# A minibinder for a phage glutaredoxin domain

An aromatic tyrosine stands out on the helical surface of this target, a glutaredoxin domain-containing protein from Caudoviricetes. It shares the site with a phenylalanine, several leucines and some charged side chains.

Target sequence: MIHPQAVLYSNGSQESERAEQFLRSQNFEFTTYKLNHHFTQRAFEQEFGEDATYPQISIGSKHIGSLKETLQDLYLQRV

Starting minibinder, 71 residues: EDDYERAVDALAEKVKRAKNDGSEDDNEIIWELVQLIDILFDAAADDDDDDDINDLIDRLMQLLFEVLASS

Computed backbone of the complex, before any changes:
Amino acid sequence: MIHPQAVLYSNGSQESERAEQFLRSQNFEFTTYKLNHHFTQRAFEQEFGEDATYPQISIGSKHIGSLKETLQDLYLQRV
Amino acid sequence: EDDYERAVDALAEKVKRAKNDGSEDDNEIIWELVQLIDILFDAAADDDDDDDINDLIDRLMQLLFEVLASS
Repeated sequence: MIHPQAVLYSNGSQESERAEQFLRSQNFEFTTYKLNHHFTQRAFEQEFGEDATYPQISIGSKHIGSLKETLQDLYLQRV
Repeated sequence: EDDYERAVDALAEKVKRAKNDGSEDDNEIIWELVQLIDILFDAAADDDDDDDINDLIDRLMQLLFEVLASS
């Protein structure tokens, strides 16, 4: 089974939990970084922008964004 | 009224039929699920405390997991 590693930035919200469940259901190897345990809100905003929402997902070296953007990237961009 | 709930219910029936007899096209169901999830993410963007919309998203995500696991 060959999946790129993923990274998930979570604030514990429902959307963040959905993203973690998604990655687990698809057998991604992933690391979850949690707000106020591994990073601060200030650091998050510096990395992703003041308008950024949770979660933020990277797959391999590609920062994709939200769970919505991740699903679009994986499933809606096929021809 | 709340057409989102009806759309989720309709997709749940399609997933159920796909699992039971395999007559449905899994690729089309995946497309429909992701499109509706996308719509509901936009609806929830103003207020992520909306329990009704969040419940529908949870149902759709679970349905998506089921279809993806079987394909």

The binder's second helix lies against target Leu71, Tyr75 and Leu76 and pairs charges with Lys68. Its third helix meets target Arg18, Phe22 and Tyr75. All structures and binding outcomes here are computed, not measured. Each variant is made from the baseline, the best design so far, and compared with it.

## 1. F65I

What happens when isoleucine replaces Phe65 on the binder's third helix?

Result: Computed binding goes up, and F65I is kept. The ring lies against target Gln21, Phe22 and Ser25, whereas isoleucine retains only Ser25. Binder Met61 and Leu68 now reach Phe22, suggesting that the smaller residue lets its neighbours settle in.

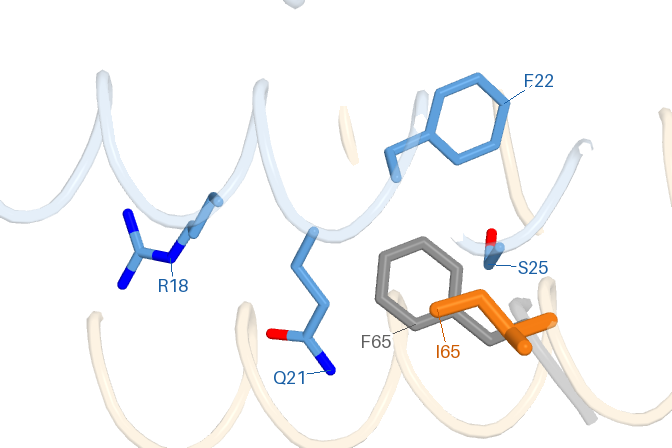
F65I beside target Arg18, Gln21, Phe22 and Ser25, with the old side chain gray, the new one orange and target residues blue. Only one of the repeated predictions is pictured each time, with dashes for its possible hydrogen bonds; the text follows the consensus of the predictions, so the two can differ.

## 2. W31K/D38T

How does the second helix fare with lysine for Trp31 and threonine for Asp38?

Result: The modelled interface improves, and both substitutions stay. Lys31 keeps the contact with target Leu76 but lets go of Arg78. Thr38 still meets target Lys68, without aspartate's hydrogen bond to Gln72. These losses do not explain the gain, and neither substitution can be credited alone.

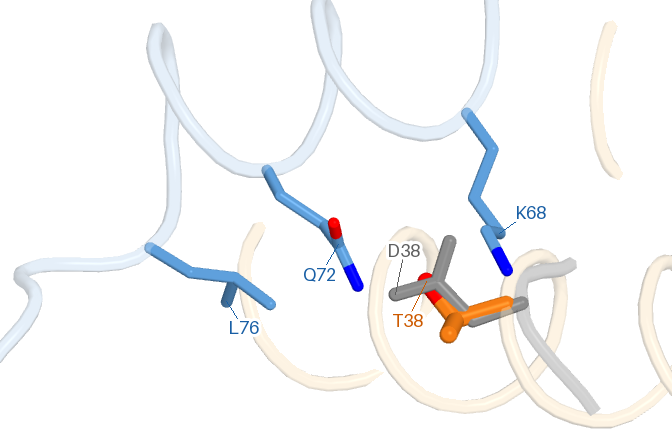
D38T with target Lys68, Gln72 and Leu76.

## 3. L64F/L68M

What if the third helix trades Leu64 for phenylalanine and Leu68 for methionine?

Result: The variant underperforms in silico and is dropped. Phe64 rests on target Phe22 and Tyr75, where leucine only grazes Phe22 and Leu71. However, Met68 loses Phe22, and binder Ile37 loses Leu71. The added ring may disturb nearby packing.

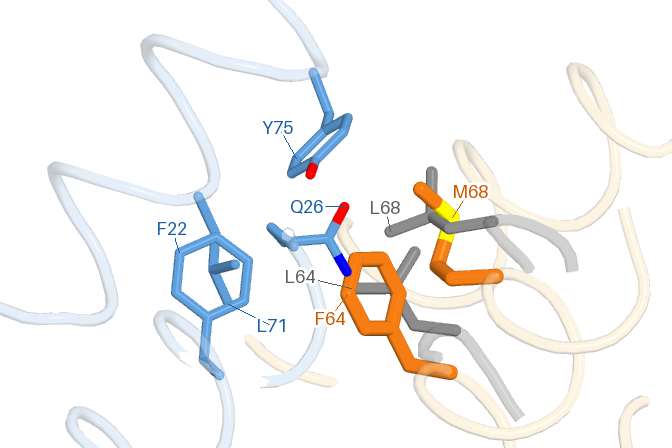
L64F/L68M with target Phe22, Gln26, Leu71 and Tyr75.

## 4. I37L

Does it matter whether binder position 37 holds isoleucine or leucine?

Result: Leucine comes out ahead in the prediction and joins the baseline. Its own contact with target Leu71 fades, but the second helix gains elsewhere: Phe41 reaches Leu71, Val34 meets target Gln72, and Thr38 hydrogen-bonds to that glutamine. Moving the side chain's branch point may help the helix seat itself.

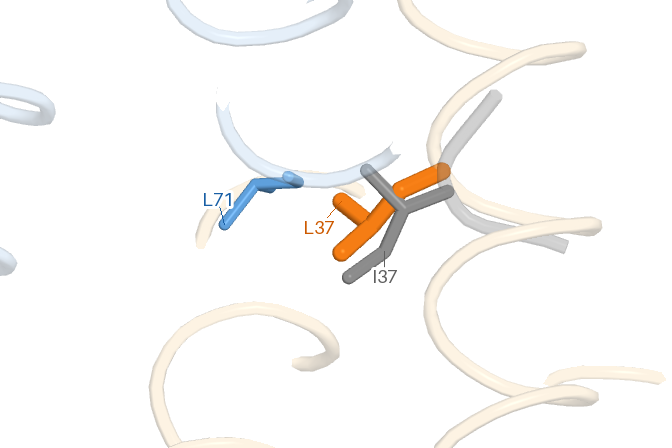
I37L next to target Leu71.

## 5. N54R/L64Y

What do arginine at 54 and tyrosine at 64 do to the third helix?

Result: Computed binding falls steeply, and the pair is discarded. In the baseline, Asn54 touches target Gln14 and hydrogen-bonds to Arg18, while Leu64 sits against target Leu71. The variant cannot be placed reliably, so any disruption by either larger side chain remains a guess.

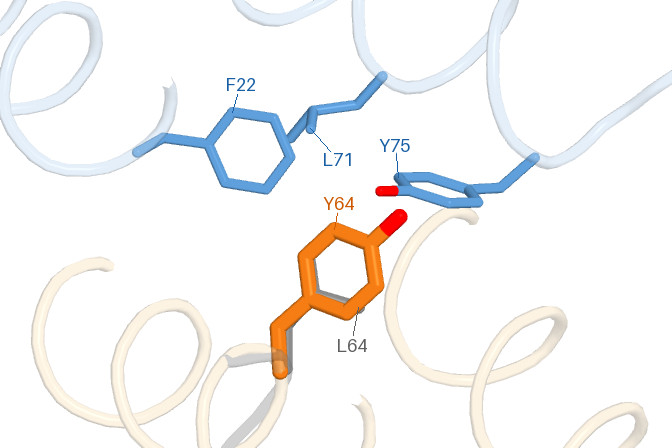
L64Y laid onto the baseline's pose, with target Phe22, Leu71 and Tyr75.

## 6. K19F

What follows from putting phenylalanine in place of Lys19 on the binder's first helix?

Result: The prediction is essentially unchanged, so Lys19 stays. Neither residue makes lasting contact with the target, which probably explains the indifference.

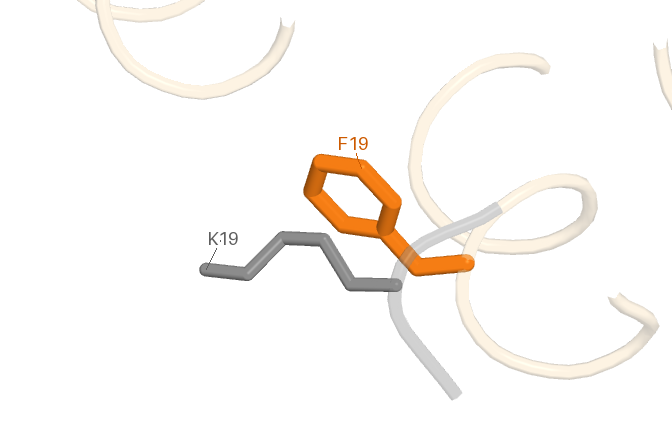
K19F, with no target residue close enough to draw.

## 7. M61L

How does leucine compare with Met61 on the third helix?

Result: The two finish about level in silico, and methionine remains. Met61 lies against target Phe22, Leu67 and Leu71, while leucine meets Arg18 instead. The contacts leave it unclear why this exchange costs so little.

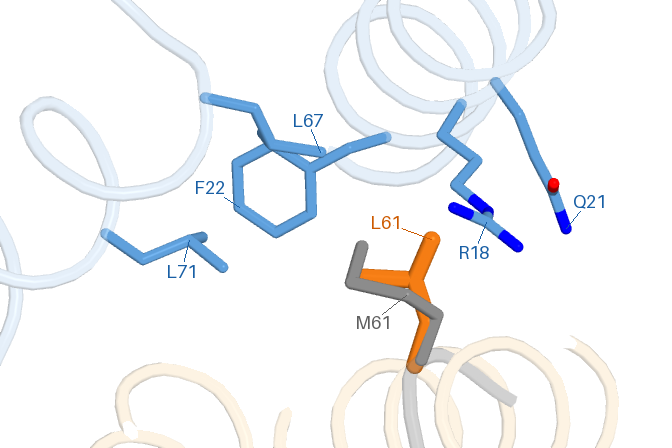
M61L among target Arg18, Gln21, Phe22, Leu67 and Leu71.

## 8. K31R/L68V

What if binder Lys31 becomes arginine and Leu68 becomes valine?

Result: Computed binding holds roughly steady, and neither substitution is adopted. Arg31 touches target Leu76, as lysine does. Val68 keeps target Gln26 and Tyr75 but loses Phe22, while binder Leu64 gains Tyr75, possibly compensating.

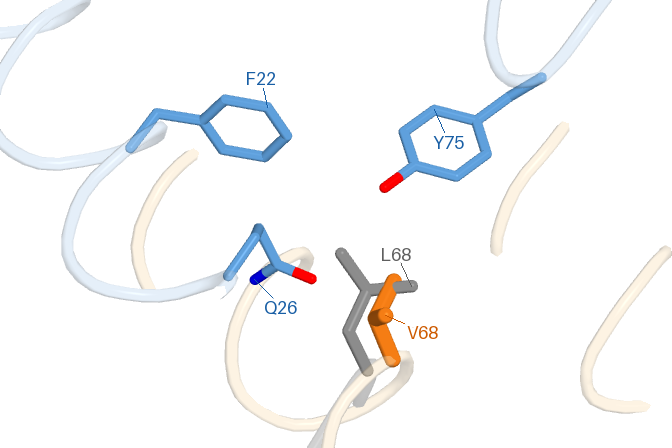
L68V with target Phe22, Gln26 and Tyr75.

## 9. I57N

How does the third helix respond to asparagine in place of Ile57?

Result: The modelled interface deteriorates, so Ile57 stays. Isoleucine lies along target Arg18, which asparagine hardly reaches. Binder Val34 also loses target Gln72, and Met61 loses target Leu71. Arginine has a hydrocarbon stem beneath its charged tip, which plausibly prefers a nonpolar neighbour.

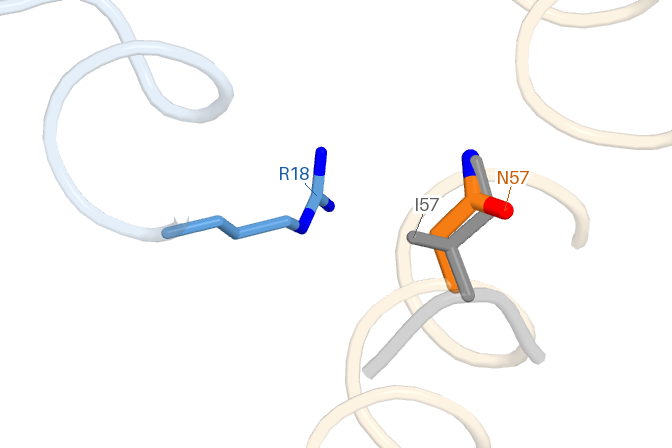
I57N beside target Arg18.

## 10. I30E/L64I

What comes of glutamate at binder position 30 together with isoleucine at 64?

Result: This variant comes out far behind in the prediction and is set aside. Ile30 rests on target Tyr75, but glutamate only brushes it. Position 64 gives up target Leu71 for a glancing touch on Phe22, and binder Phe41 loses Leu71 too. Hydrophobic packing thins on both helices.

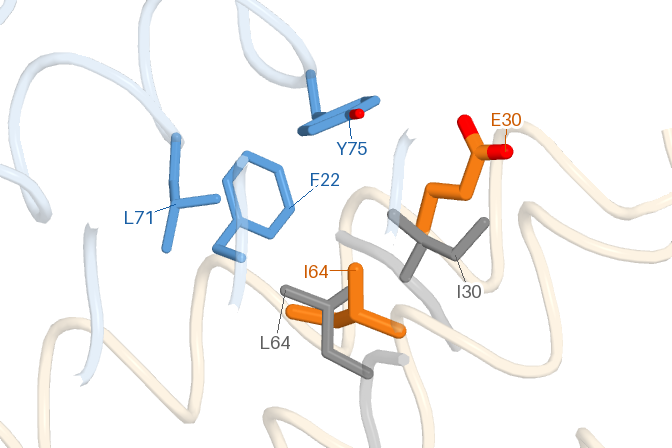
I30E/L64I with target Phe22, Leu71 and Tyr75.

## 11. L64I

And what does isoleucine at 64 do by itself?

Result: Computed binding goes down, and Leu64 is retained. Binder position 64 and Phe41 again lose target Leu71, so branching next to the backbone seems to fit poorly here. The decline is smaller than with I30E/L64I, implying that the glutamate adds its own penalty.

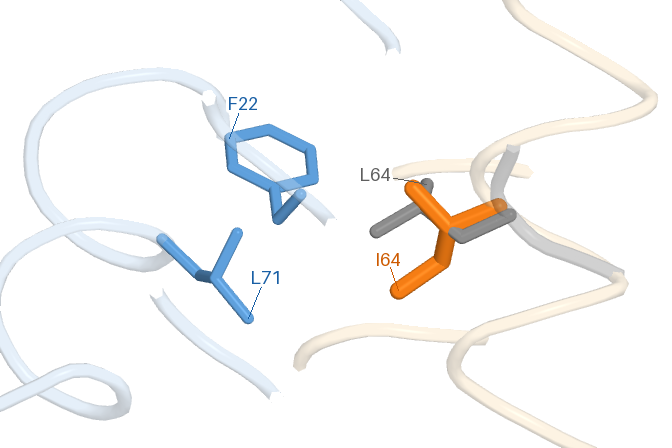
L64I with target Phe22 and Leu71.

## 12. L68M

How does methionine alone fare at binder position 68?

Result: It underperforms in silico, leaving the baseline intact. Methionine keeps target Gln26 and Tyr75 but loses Phe22. So does valine in the neutral K31R/L68V variant, but here no new contact appears that might offset the loss.

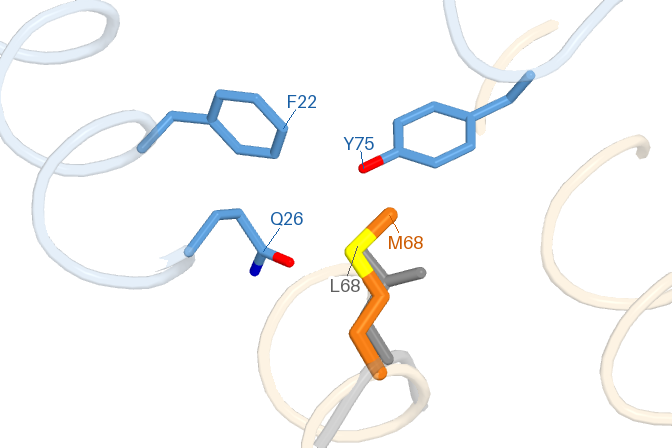
L68M with target Phe22, Gln26 and Tyr75.

## 13. N20R

What is the effect of arginine for Asn20 on the binder's first helix?

Result: The modelled interface is about as good as before, and Asn20 stays. Neither side chain engages the target consistently, so the added charge has no evident partner there.

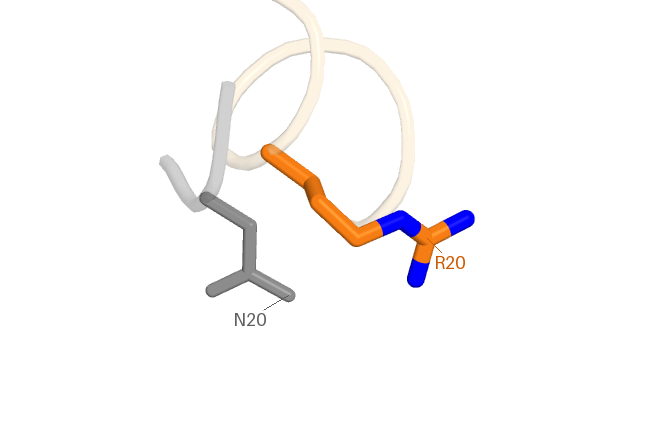
N20R, with no target residue near enough to show.

## 14. F41V

What happens when valine replaces Phe41 on the second helix?

Result: The variant falls behind in the prediction and is dropped. The ring spans target Glu15, Leu67, Lys68 and Leu71, whereas valine merely skims Glu15 and Lys68. It appears too short to bridge the target's helices.

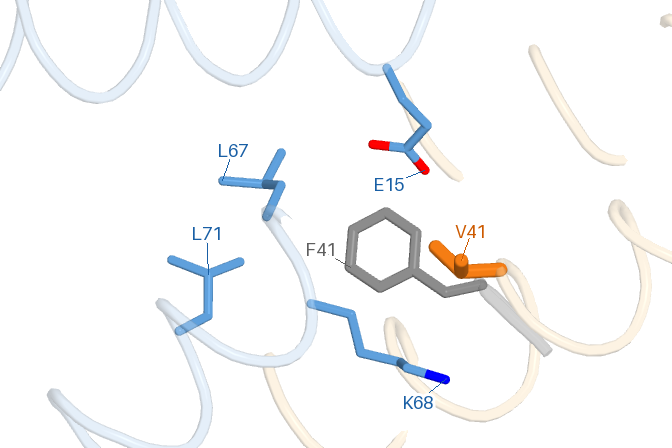
F41V with target Glu15, Leu67, Lys68 and Leu71.

## 15. E1S

What if the binder begins with serine instead of glutamate?

Result: Serine outperforms glutamate in silico and is carried forward. Neither holds a steady target contact from this terminal loop, so the interface offers no explanation.

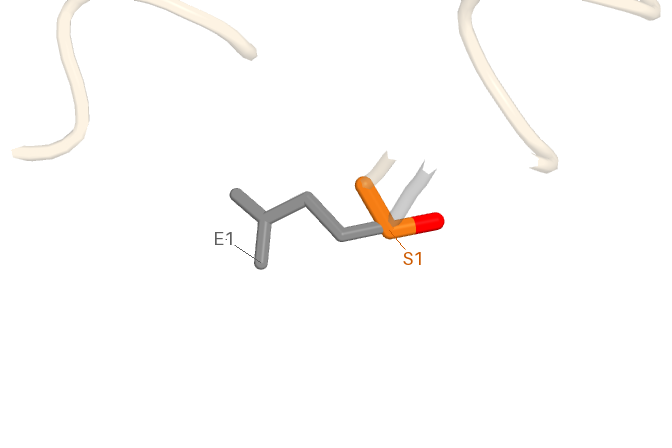
E1S, with no target residue close enough to draw.

## 16. L37Q/L64K

How does the binder fare with glutamine for Leu37 and lysine for Leu64?

Result: The modelled interface deteriorates sharply, and both leucines stay. In the baseline, Leu64 presses on target Leu71 and Leu37 grazes it. The variant has no dependable placement. Burying polar or charged groups against a leucine is a likely cost, though the substitutions cannot be separated.

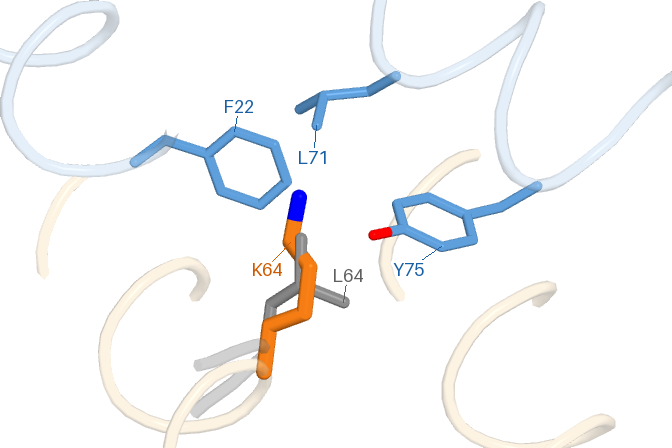
L64K laid onto the baseline's pose, with target Phe22, Leu71 and Tyr75.

## 17. D26S/D55N

What follows when binder Asp26 becomes serine and Asp55 becomes asparagine?

Result: Computed binding hardly moves, and the baseline stands. These positions belong to the second and third helices, yet neither has a persistent target contact before or after, so their charges seem dispensable.

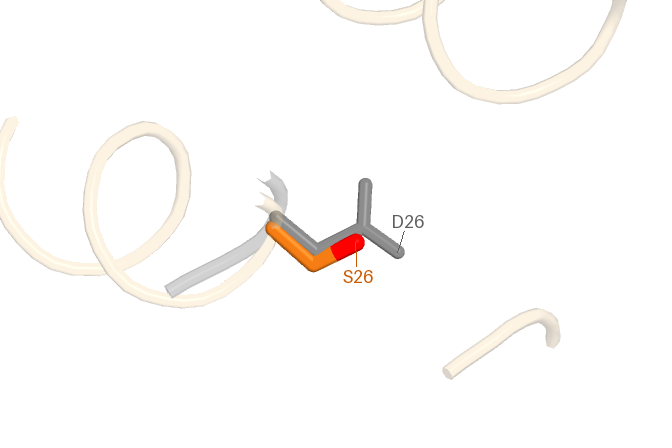
D26S, with no target residue near enough to show.

## 18. L68E

What does glutamate do in place of binder Leu68?

Result: Computed binding goes down, and leucine is retained. Glutamate keeps target Gln26 and Tyr75 and adds a hydrogen bond to the tyrosine, but loses Phe22. Binder Leu64 gains Phe22 and Tyr75. Partly burying a charge may cost more than these additions repay.

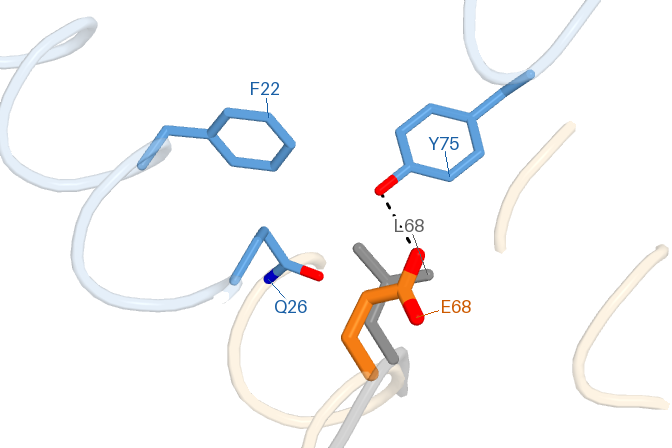
L68E with target Phe22, Gln26 and Tyr75.

## What does this target want from a binder?

The best design carries E1S/W31K/I37L/D38T/F65I. It comes out far ahead of the start in the prediction, and its interface is modelled with confidence.

Final sequence: SDDYERAVDALAEKVKRAKNDGSEDDNEIIKELVQLLTILFDAAADDDDDDDINDLIDRLMQLLIEVLASS

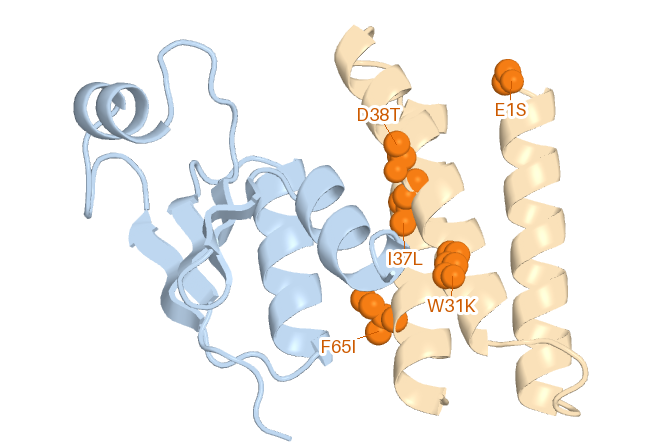
The final complex, with the target pale blue, the binder pale orange and side chains that differ from the start as orange spheres.

The predictions favor a closely fitted nonpolar face over target Phe22, Leu67, Leu71, Tyr75 and Leu76. On the binder, that means a large ring at 41, leucines at 37, 64 and 68, and hydrophobic residues at 30, 34 and 61, with methionine or leucine serving at 61. Fit seems to count for more than bulk, since isoleucine is preferred to phenylalanine at 65, and lysine can replace tryptophan at 31 alongside Thr38.

Around that face, the modelled binder holds target Arg18 through hydrogen bonds from Asn54, a salt bridge from Asp58 and nonpolar packing from Ile57. Binder Asp42 pairs with target Lys68, and Thr38 hydrogen-bonds to target Gln72, although none of these polar residues is varied alone.

The predictions argue against shrinking Phe41, swapping Leu64 for isoleucine or Leu68 for methionine, and placing asparagine at 57 or glutamate at 30 or 68. Polar residues at 37 and 64 also look unfavorable, on the evidence of paired substitutions only.